# Shaping a minibinder against DNA polymerase epsilon subunit 4

A phenylalanine stood out midway along a helix of the target, DNA polymerase epsilon subunit 4, amid a largely hydrophobic surface edged with charged residues. The binder was a helical miniprotein of 74 residues. All structures and outcomes here were computed rather than measured, so real binding could differ.

Target sequence: MAAEVAAPESLEGSGSQEDAGPSSPPAAHPAPCPSKQARLPLSRIKALMKADPDLSLASQESVFVISKATELFIETIAKDAYLYAQQGKRKTLQRKDLDNAIDAIDEFAFLEGTLD

Starting binder: SIKKAIENMIKVFKKAAEENGEEAKKAAEKLEKLLKKAKKDDKKAKKFIKLFKKLIKLGFKEFGLDDILDDDDE

In silico complex, binder last:
């Protein structure tokens, strides 16, 4: 066994020991990971919420929270889907990766079929 | 289940608010009250769920992910 080469192939160990602290790894994955770059169009969100006055959702604070919750949904799903793509040795997301990410999170189960 | 979906929506809103400061927390509490009230009314609950699904689709489009989700489907 040419030991030096084989030992470094232990990918599980090196990937999980990253510092969560001050190190900000440059984008080894230029996928969507912007904390503030992508913004939902609040005017479109407000219009959708005003479409039914019975729901009473049109306050600016409600629009803000719903916008942030939606962004959190998308970011979480995309990050998890990217991990599934990596497991399949792919560099690009496919529909099945997104479906897998949604299925993996019980709180997101009500979204099944939404992406059609 | 519709009631379960509303409960999950509340959890997501509170989590998003927790990471976005005090103004978001206050809004999330108001939304929580509205969603708990809607949980008792199936028609309102369905409307909230449809609204949130539309918002998710809008968000995927804004983040540039819609091309891989929707090849030929409407």

Initially, binder helix 1 lay against that phenylalanine, the target's Phe73, and its Phe110. Helix 2 met the target's Val65, while helix 3 ran past its Leu48 and Ile74. Every swap was made in the binder, and each candidate was compared with its parent, the best design up to that point.

## Lysine 11 to leucine, phenylalanine 60 to tyrosine

The modelled interface was essentially unchanged, and the parent stayed. Tyr60 kept the target's Ile74 and Leu115 but lost Ile77 and Leu98, so adding a hydroxyl brought no evident benefit in this hydrophobic patch. Leu11 made no lasting contact.

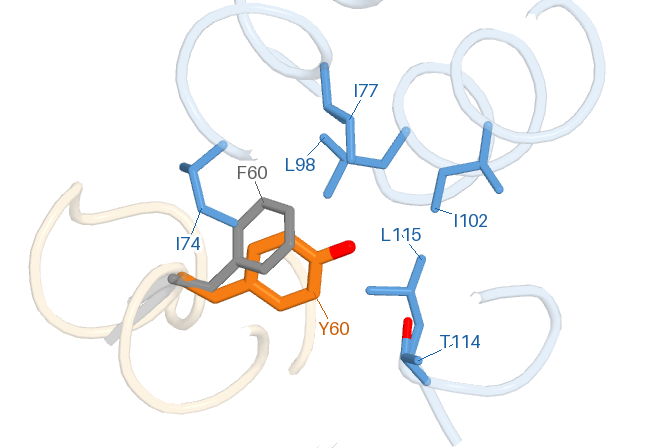
Phenylalanine 60 to tyrosine near the target's Ile74, Ile77, Leu98 and Leu115, with the old side chain gray, the new one orange and target residues blue. These views use one predicted model apiece and draw its polar contacts as dashes; the text counts only contacts that most of the models share.

## Asparagine 8 to leucine, leucine 34 to lysine, glutamate 74 to asparagine

These swaps improved the modelled interface and were carried forward. Asn8 had hydrogen-bonded to the backbone of the target's Glu107. Leu8 gave that up but added Phe73 and Phe108, aromatic partners suited to a nonpolar side chain. Lys34 gained a hydrogen bond to the target's Ser56 backbone, so either swap could have helped. The binder's Asn74 made no steady contact.

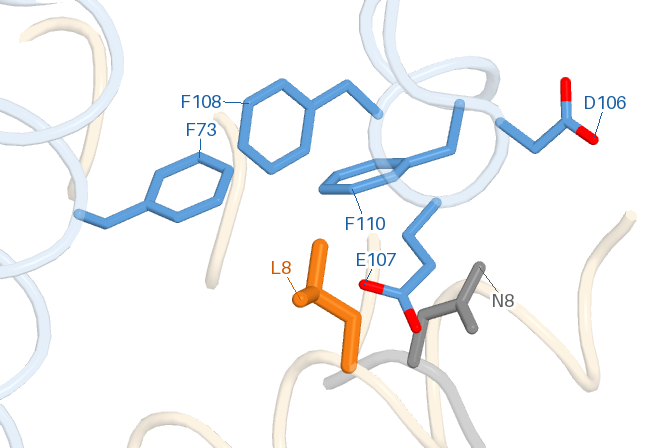
Asparagine 8 to leucine beside the target's Phe73, Glu107, Phe108 and Phe110.

## Valine 12 to isoleucine, glutamate 18 to aspartate, aspartate 72 to valine

The modelled interface held level, and the parent was retained. Like valine, Ile12 rested on the target's Ala69 and Phe73. Asp18 had no steady partner, and Val72 only grazed the target's Arg95.

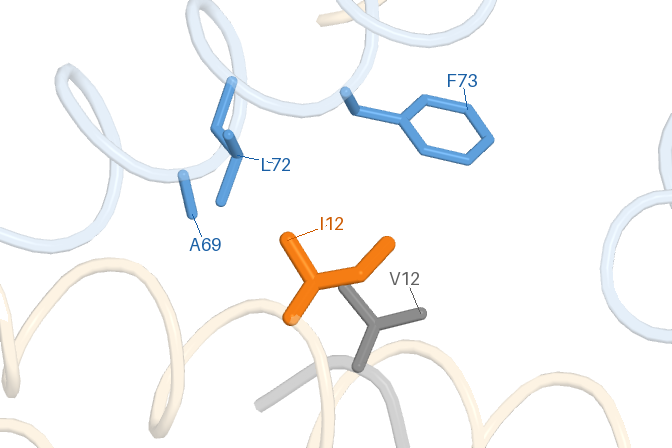
Valine 12 to isoleucine near the target's Ala69, Leu72 and Phe73.

## Glutamate 23 to lysine, phenylalanine 52 to methionine, phenylalanine 63 to tryptophan

This candidate left the modelled interface much as it was and was set aside. Lys23 removed a like-charge pairing with the target's Glu61, and the larger Trp63 additionally reached its Ser35, Lys36 and Ala38. Met52, however, traded the target's Phe110 for Thr70. Gains and losses may have cancelled.

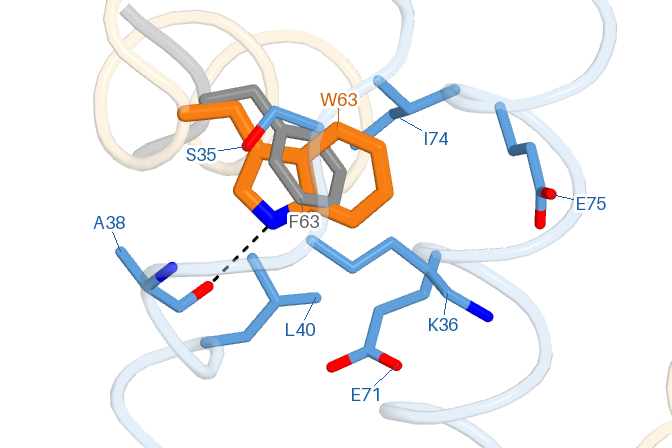
Phenylalanine 63 to tryptophan among the target's Ser35, Lys36, Ala38 and Ile74.

## Valine 12 to isoleucine, lysine 53 to arginine, leucine 58 to phenylalanine, aspartate 71 to leucine

The modelled interface improved, making this the new parent. Lys53 had simply leaned on the target's Phe110 and Thr114. Arg53, whose guanidinium group can donate several hydrogen bonds, also bonded to Thr114 and the backbones of Phe110 and Glu112. Phe58 extended leucine's contacts with the target's Pro41 and Arg44 to Ile45 and Leu48. Both were plausible contributors, since Ile12 kept the same partners and Leu71 had no steady ones.

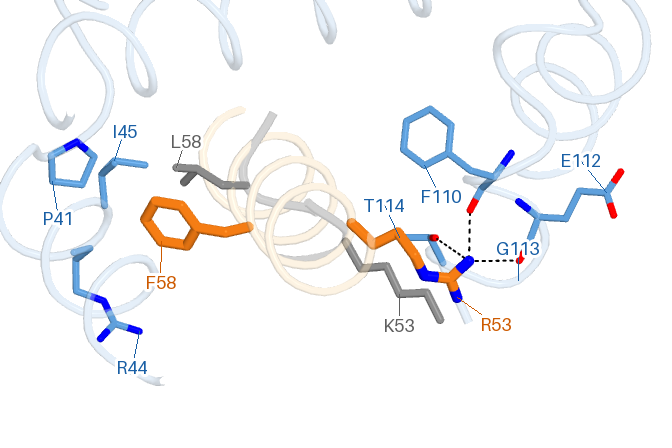
Leucine 58 to phenylalanine and lysine 53 to arginine, with the target's Pro41, Arg44, Ile45, Phe110, Glu112 and Thr114.

## Leucine 8 to isoleucine, arginine 53 to tyrosine, leucine 71 to histidine

Here the modelled interface deteriorated, so the parent stood. Tyr53 kept none of arginine's contacts. Ile8, which branches nearer the backbone than leucine, lost the target's Phe73 and Phe108. His71 merely brushed the target's Arg95.

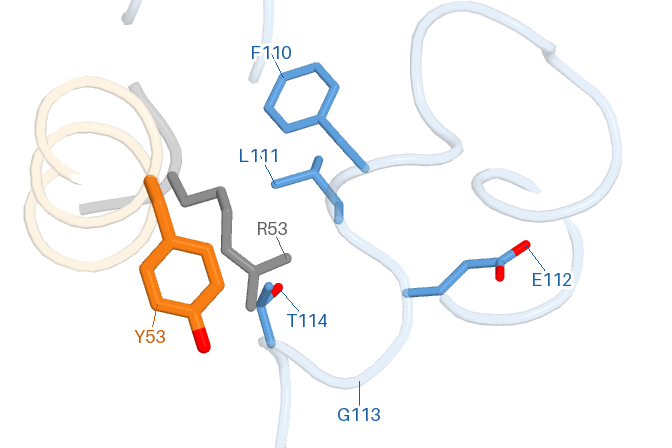
Arginine 53 to tyrosine beside the target's Phe110, Glu112 and Thr114.

## Leucine 8 to tyrosine, lysine 47 to methionine, phenylalanine 52 to isoleucine

The modelled interface deteriorated and the candidate was dropped. Tyr8 kept leucine's partners, but uncharged Met47 forfeited salt bridges to the target's Asp52 and Asp54, and Ile52 lost its Phe73. The binder also shifted position, further complicating attribution.

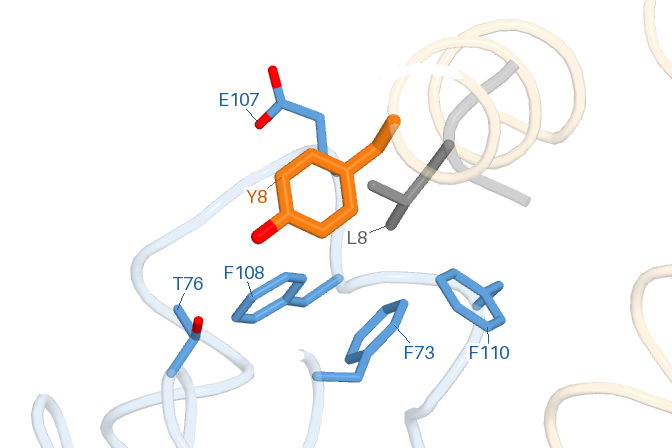
Leucine 8 to tyrosine near the target's Phe73, Glu107 and Phe108.

## Isoleucine 12 to tryptophan, glutamate 22 to arginine, leucine 31 to alanine

The parent remained, as the modelled interface deteriorated. Trp12 spread onto the target's Leu72, Thr76 and Phe108, while the binder's Leu8 lost Phe73 and Phe108, perhaps crowded out. Little Ala31 no longer reached the target's Val65 and Ile66. Arg22 had no steady contact.

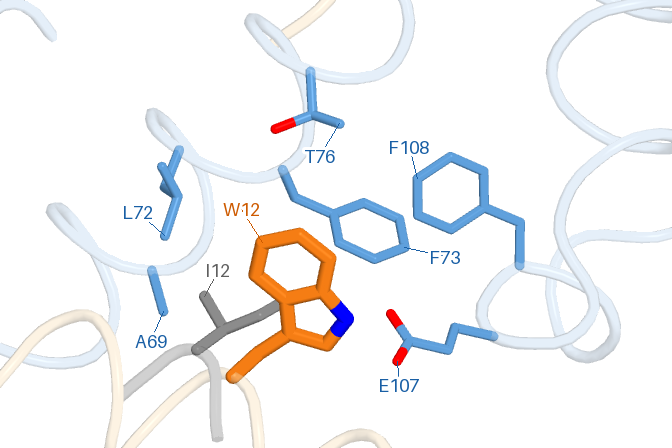
Isoleucine 12 to tryptophan among the target's Leu72, Phe73, Thr76 and Phe108.

## Alanine 27 to serine, phenylalanine 58 to arginine, aspartate 73 to glutamate

With these swaps the modelled interface deteriorated, and none was kept. Arg58 lost the target's Pro41 and Ile45 and put a positive charge beside its Arg44, probably an unfavorable pairing. Glu73 lacked aspartate's salt bridge to the target's Lys36. Ser27, like alanine, touched the target's Glu61.

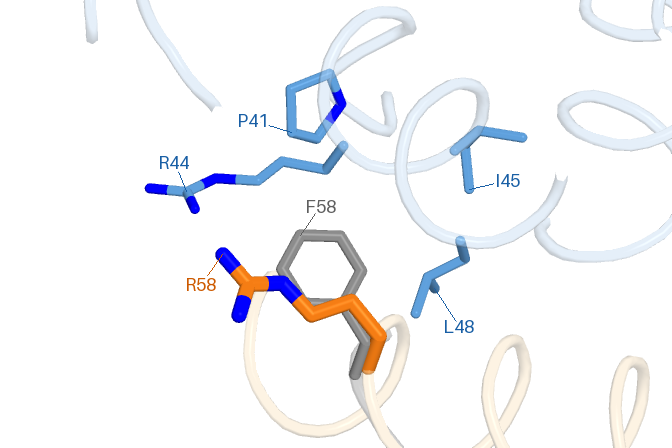
Phenylalanine 58 to arginine near the target's Pro41, Arg44, Ile45 and Leu48.

## Glutamate 22 to aspartate, glutamate 23 to proline, leucine 71 to phenylalanine

Little changed in the modelled interface, and the parent continued. Phe71 found the target's Thr92, and Asp22 stayed uninvolved. Pro23 removed the like charge near the target's Glu61, again without a net gain.

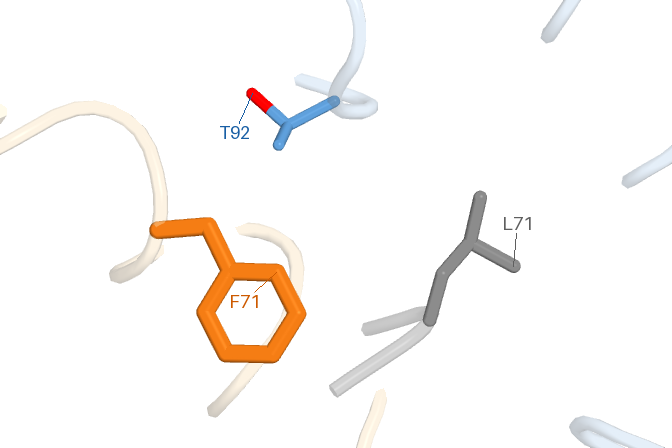
Leucine 71 to phenylalanine by the target's Thr92, with the old binder laid onto the new pose.

## Arginine 53 to aspartate, aspartate 67 to glutamate

The modelled interface deteriorated, and the pair was discarded. Position 67 had no steady contact either way, pointing to position 53 as the likelier cause. Short, acidic aspartate could not donate arginine's hydrogen bonds and scarcely reached the target's Thr114.

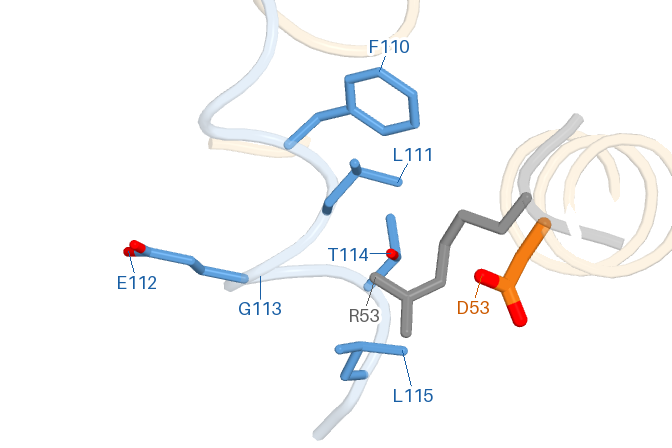
Arginine 53 to aspartate beside the target's Phe110, Glu112 and Thr114.

## Aspartate 67 to glycine, aspartate 72 to valine

This pair improved the modelled interface and passed into the parent. Unlike aspartate, Val72 settled against the target's Ala78 and Lys79, and the binder's Leu71 reached its Ile74. The same valine had appeared earlier without benefit. Gly67, though making no steady contact, may have let the binder's tail rearrange.

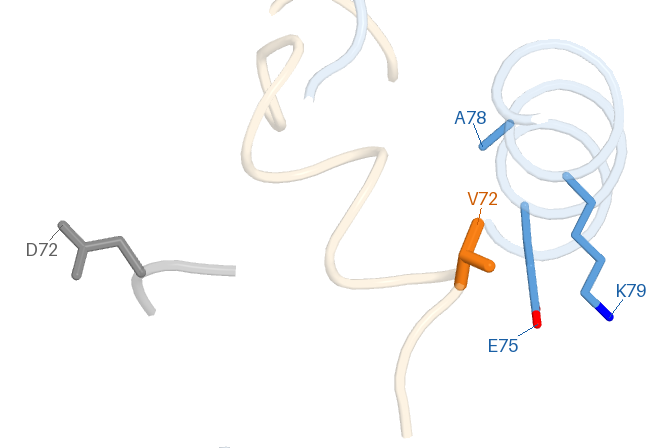
Aspartate 72 to valine near the target's Glu75, Ala78 and Lys79, with the old binder laid onto the new pose.

## Alanine 5 to phenylalanine, lysine 44 to leucine, arginine 53 to alanine

The modelled interface deteriorated, leaving the parent in place. Ala53 lacked arginine's hydrogen bonds and reach, the most evident loss. Phe5 met only the target's Phe110, as alanine had, and position 44 remained marginal.

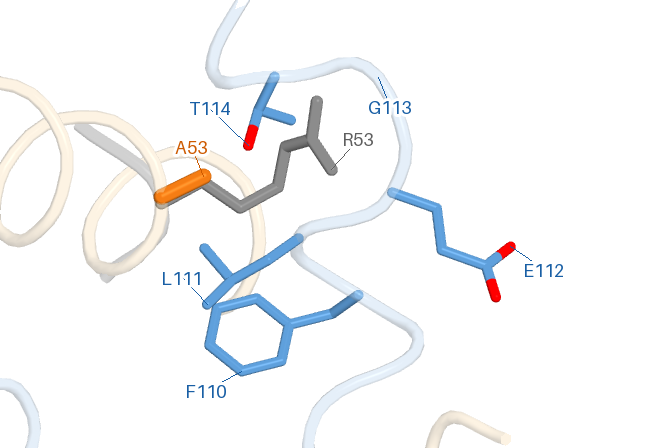
Arginine 53 to alanine beside the target's Phe110, Glu112 and Thr114.

## Phenylalanine 13 to valine, lysine 26 to arginine, leucine 31 to isoleucine

An improved modelled interface made this candidate the parent. Ile31 kept the target's Ser62 and Ile66 and added hydrophobic Val65. The smaller Val13 largely withdrew from the target's Ile66 and Ala69, while the binder's Met9 gained Phe73, suggesting useful repacking. Arg26 had no steady partner.

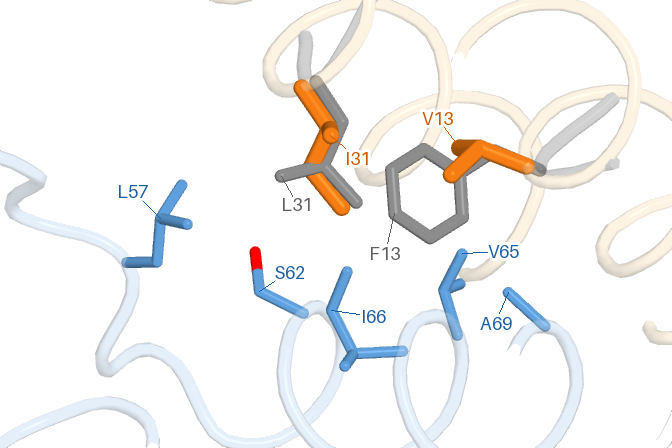
Leucine 31 to isoleucine and phenylalanine 13 to valine near the target's Ser62, Val65, Ile66 and Ala69.

## Isoleucine 31 to glutamine, phenylalanine 48 to leucine

The modelled interface stayed about even, so neither swap was adopted. Gln31 exchanged packing against the target's Val65 and Ile66 for hydrogen bonds to its Ser62 and Leu57 backbone, which may have compensated. Leu48 kept the target's Leu55 but lost Leu57.

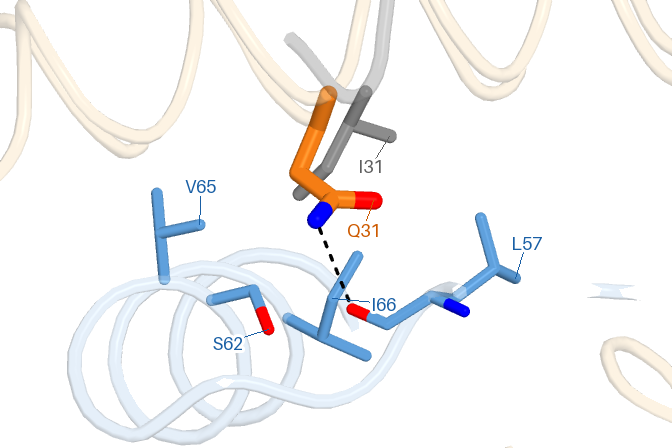
Isoleucine 31 to glutamine among the target's Leu57, Ser62, Val65 and Ile66.

## Isoleucine 2 to arginine, isoleucine 12 to methionine, isoleucine 68 to alanine

The modelled interface improved, and all the swaps were kept. Flexible Met12 held the target's Leu72 and Phe73 and traded Ala69 for Thr76, without costing the binder's Leu8 its contacts. Arg2 made no steady contact, and Ala68 largely surrendered the target's Ile74, Ala78 and Leu93, so the contacts explained the gain only partly.

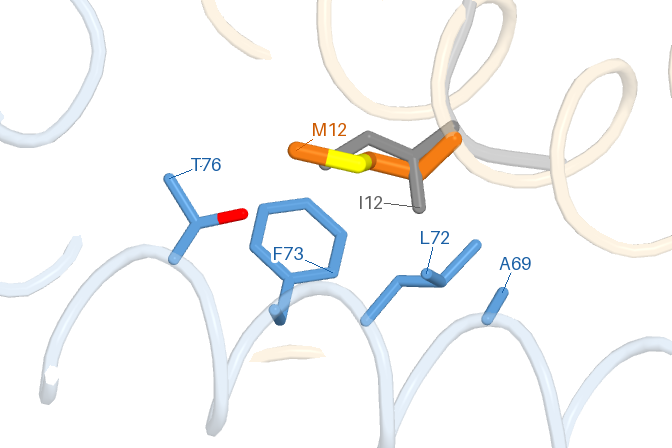
Isoleucine 12 to methionine near the target's Ala69, Leu72, Phe73 and Thr76.

## Asparagine 20 to glutamine, arginine 53 to leucine, isoleucine 56 to valine

The modelled interface deteriorated sharply, and the parent was kept. Leu53 lay against the target's Phe110, Leu111 and Thr114 but could not replace arginine's hydrogen bonds. Gln20 still met the target's Phe64, and Val56 its Phe73 and Leu111. The lost bonds probably mattered, though the contacts did not explain why this decline was so large.

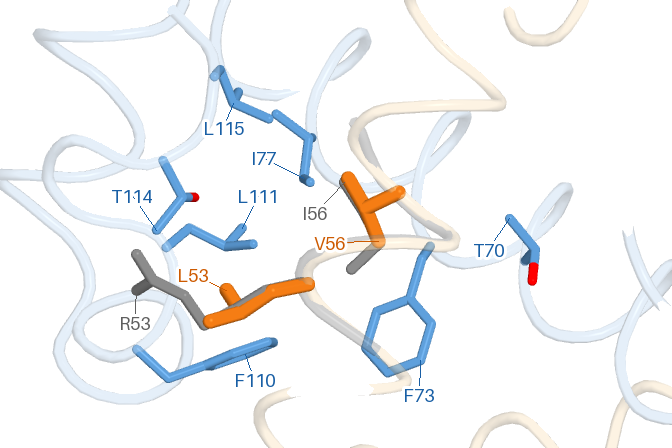
Isoleucine 56 to valine and arginine 53 to leucine near the target's Phe73, Phe110, Leu111 and Thr114.

## What the predictions favor

The best design was the candidate that introduced Arg2, Met12 and Ala68. Its modelled interface was confidently predicted and greatly improved over the start.

Final binder: SRKKAIELMIKMVKKAAEENGEEAKRAAEKIEKKLKKAKKDDKKAKKFIKLFRKLIKFGFKEFGLDGALDLVDN

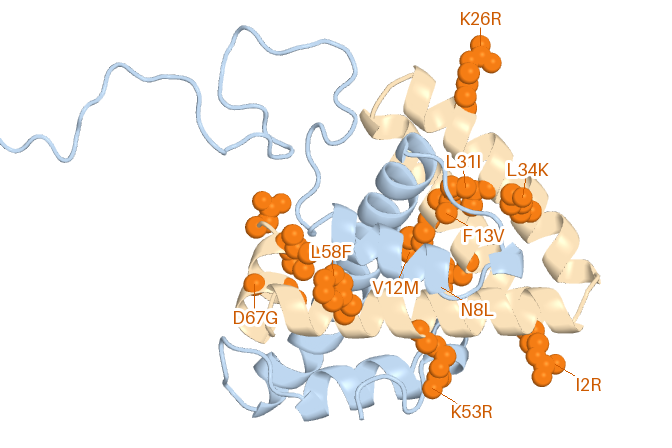
The final complex, with the target pale blue, the binder pale orange and side chains differing from the start as orange spheres.

Because swaps came in groups, individual preferences remained inferences. The predictions favored a hydrophobic core: binder Leu8, Met12, Phe52 and Ile56 around the target's Phe73, Ile31 against its Val65 and Ile66, Phe58 over its Ile45 and Leu48, and Phe60 near its Ile74 and Leu98. At the edges, they favored a small nonpolar residue at binder position 72, Lys47 facing the target's Asp52 and Asp54, and especially Arg53 donating hydrogen bonds around the target's Phe110, Glu112 and Thr114.

The predictions argued against replacing Arg53, putting a positive charge beside the target's Arg44, crowding binder position 12 with tryptophan, or trimming position 31 to alanine.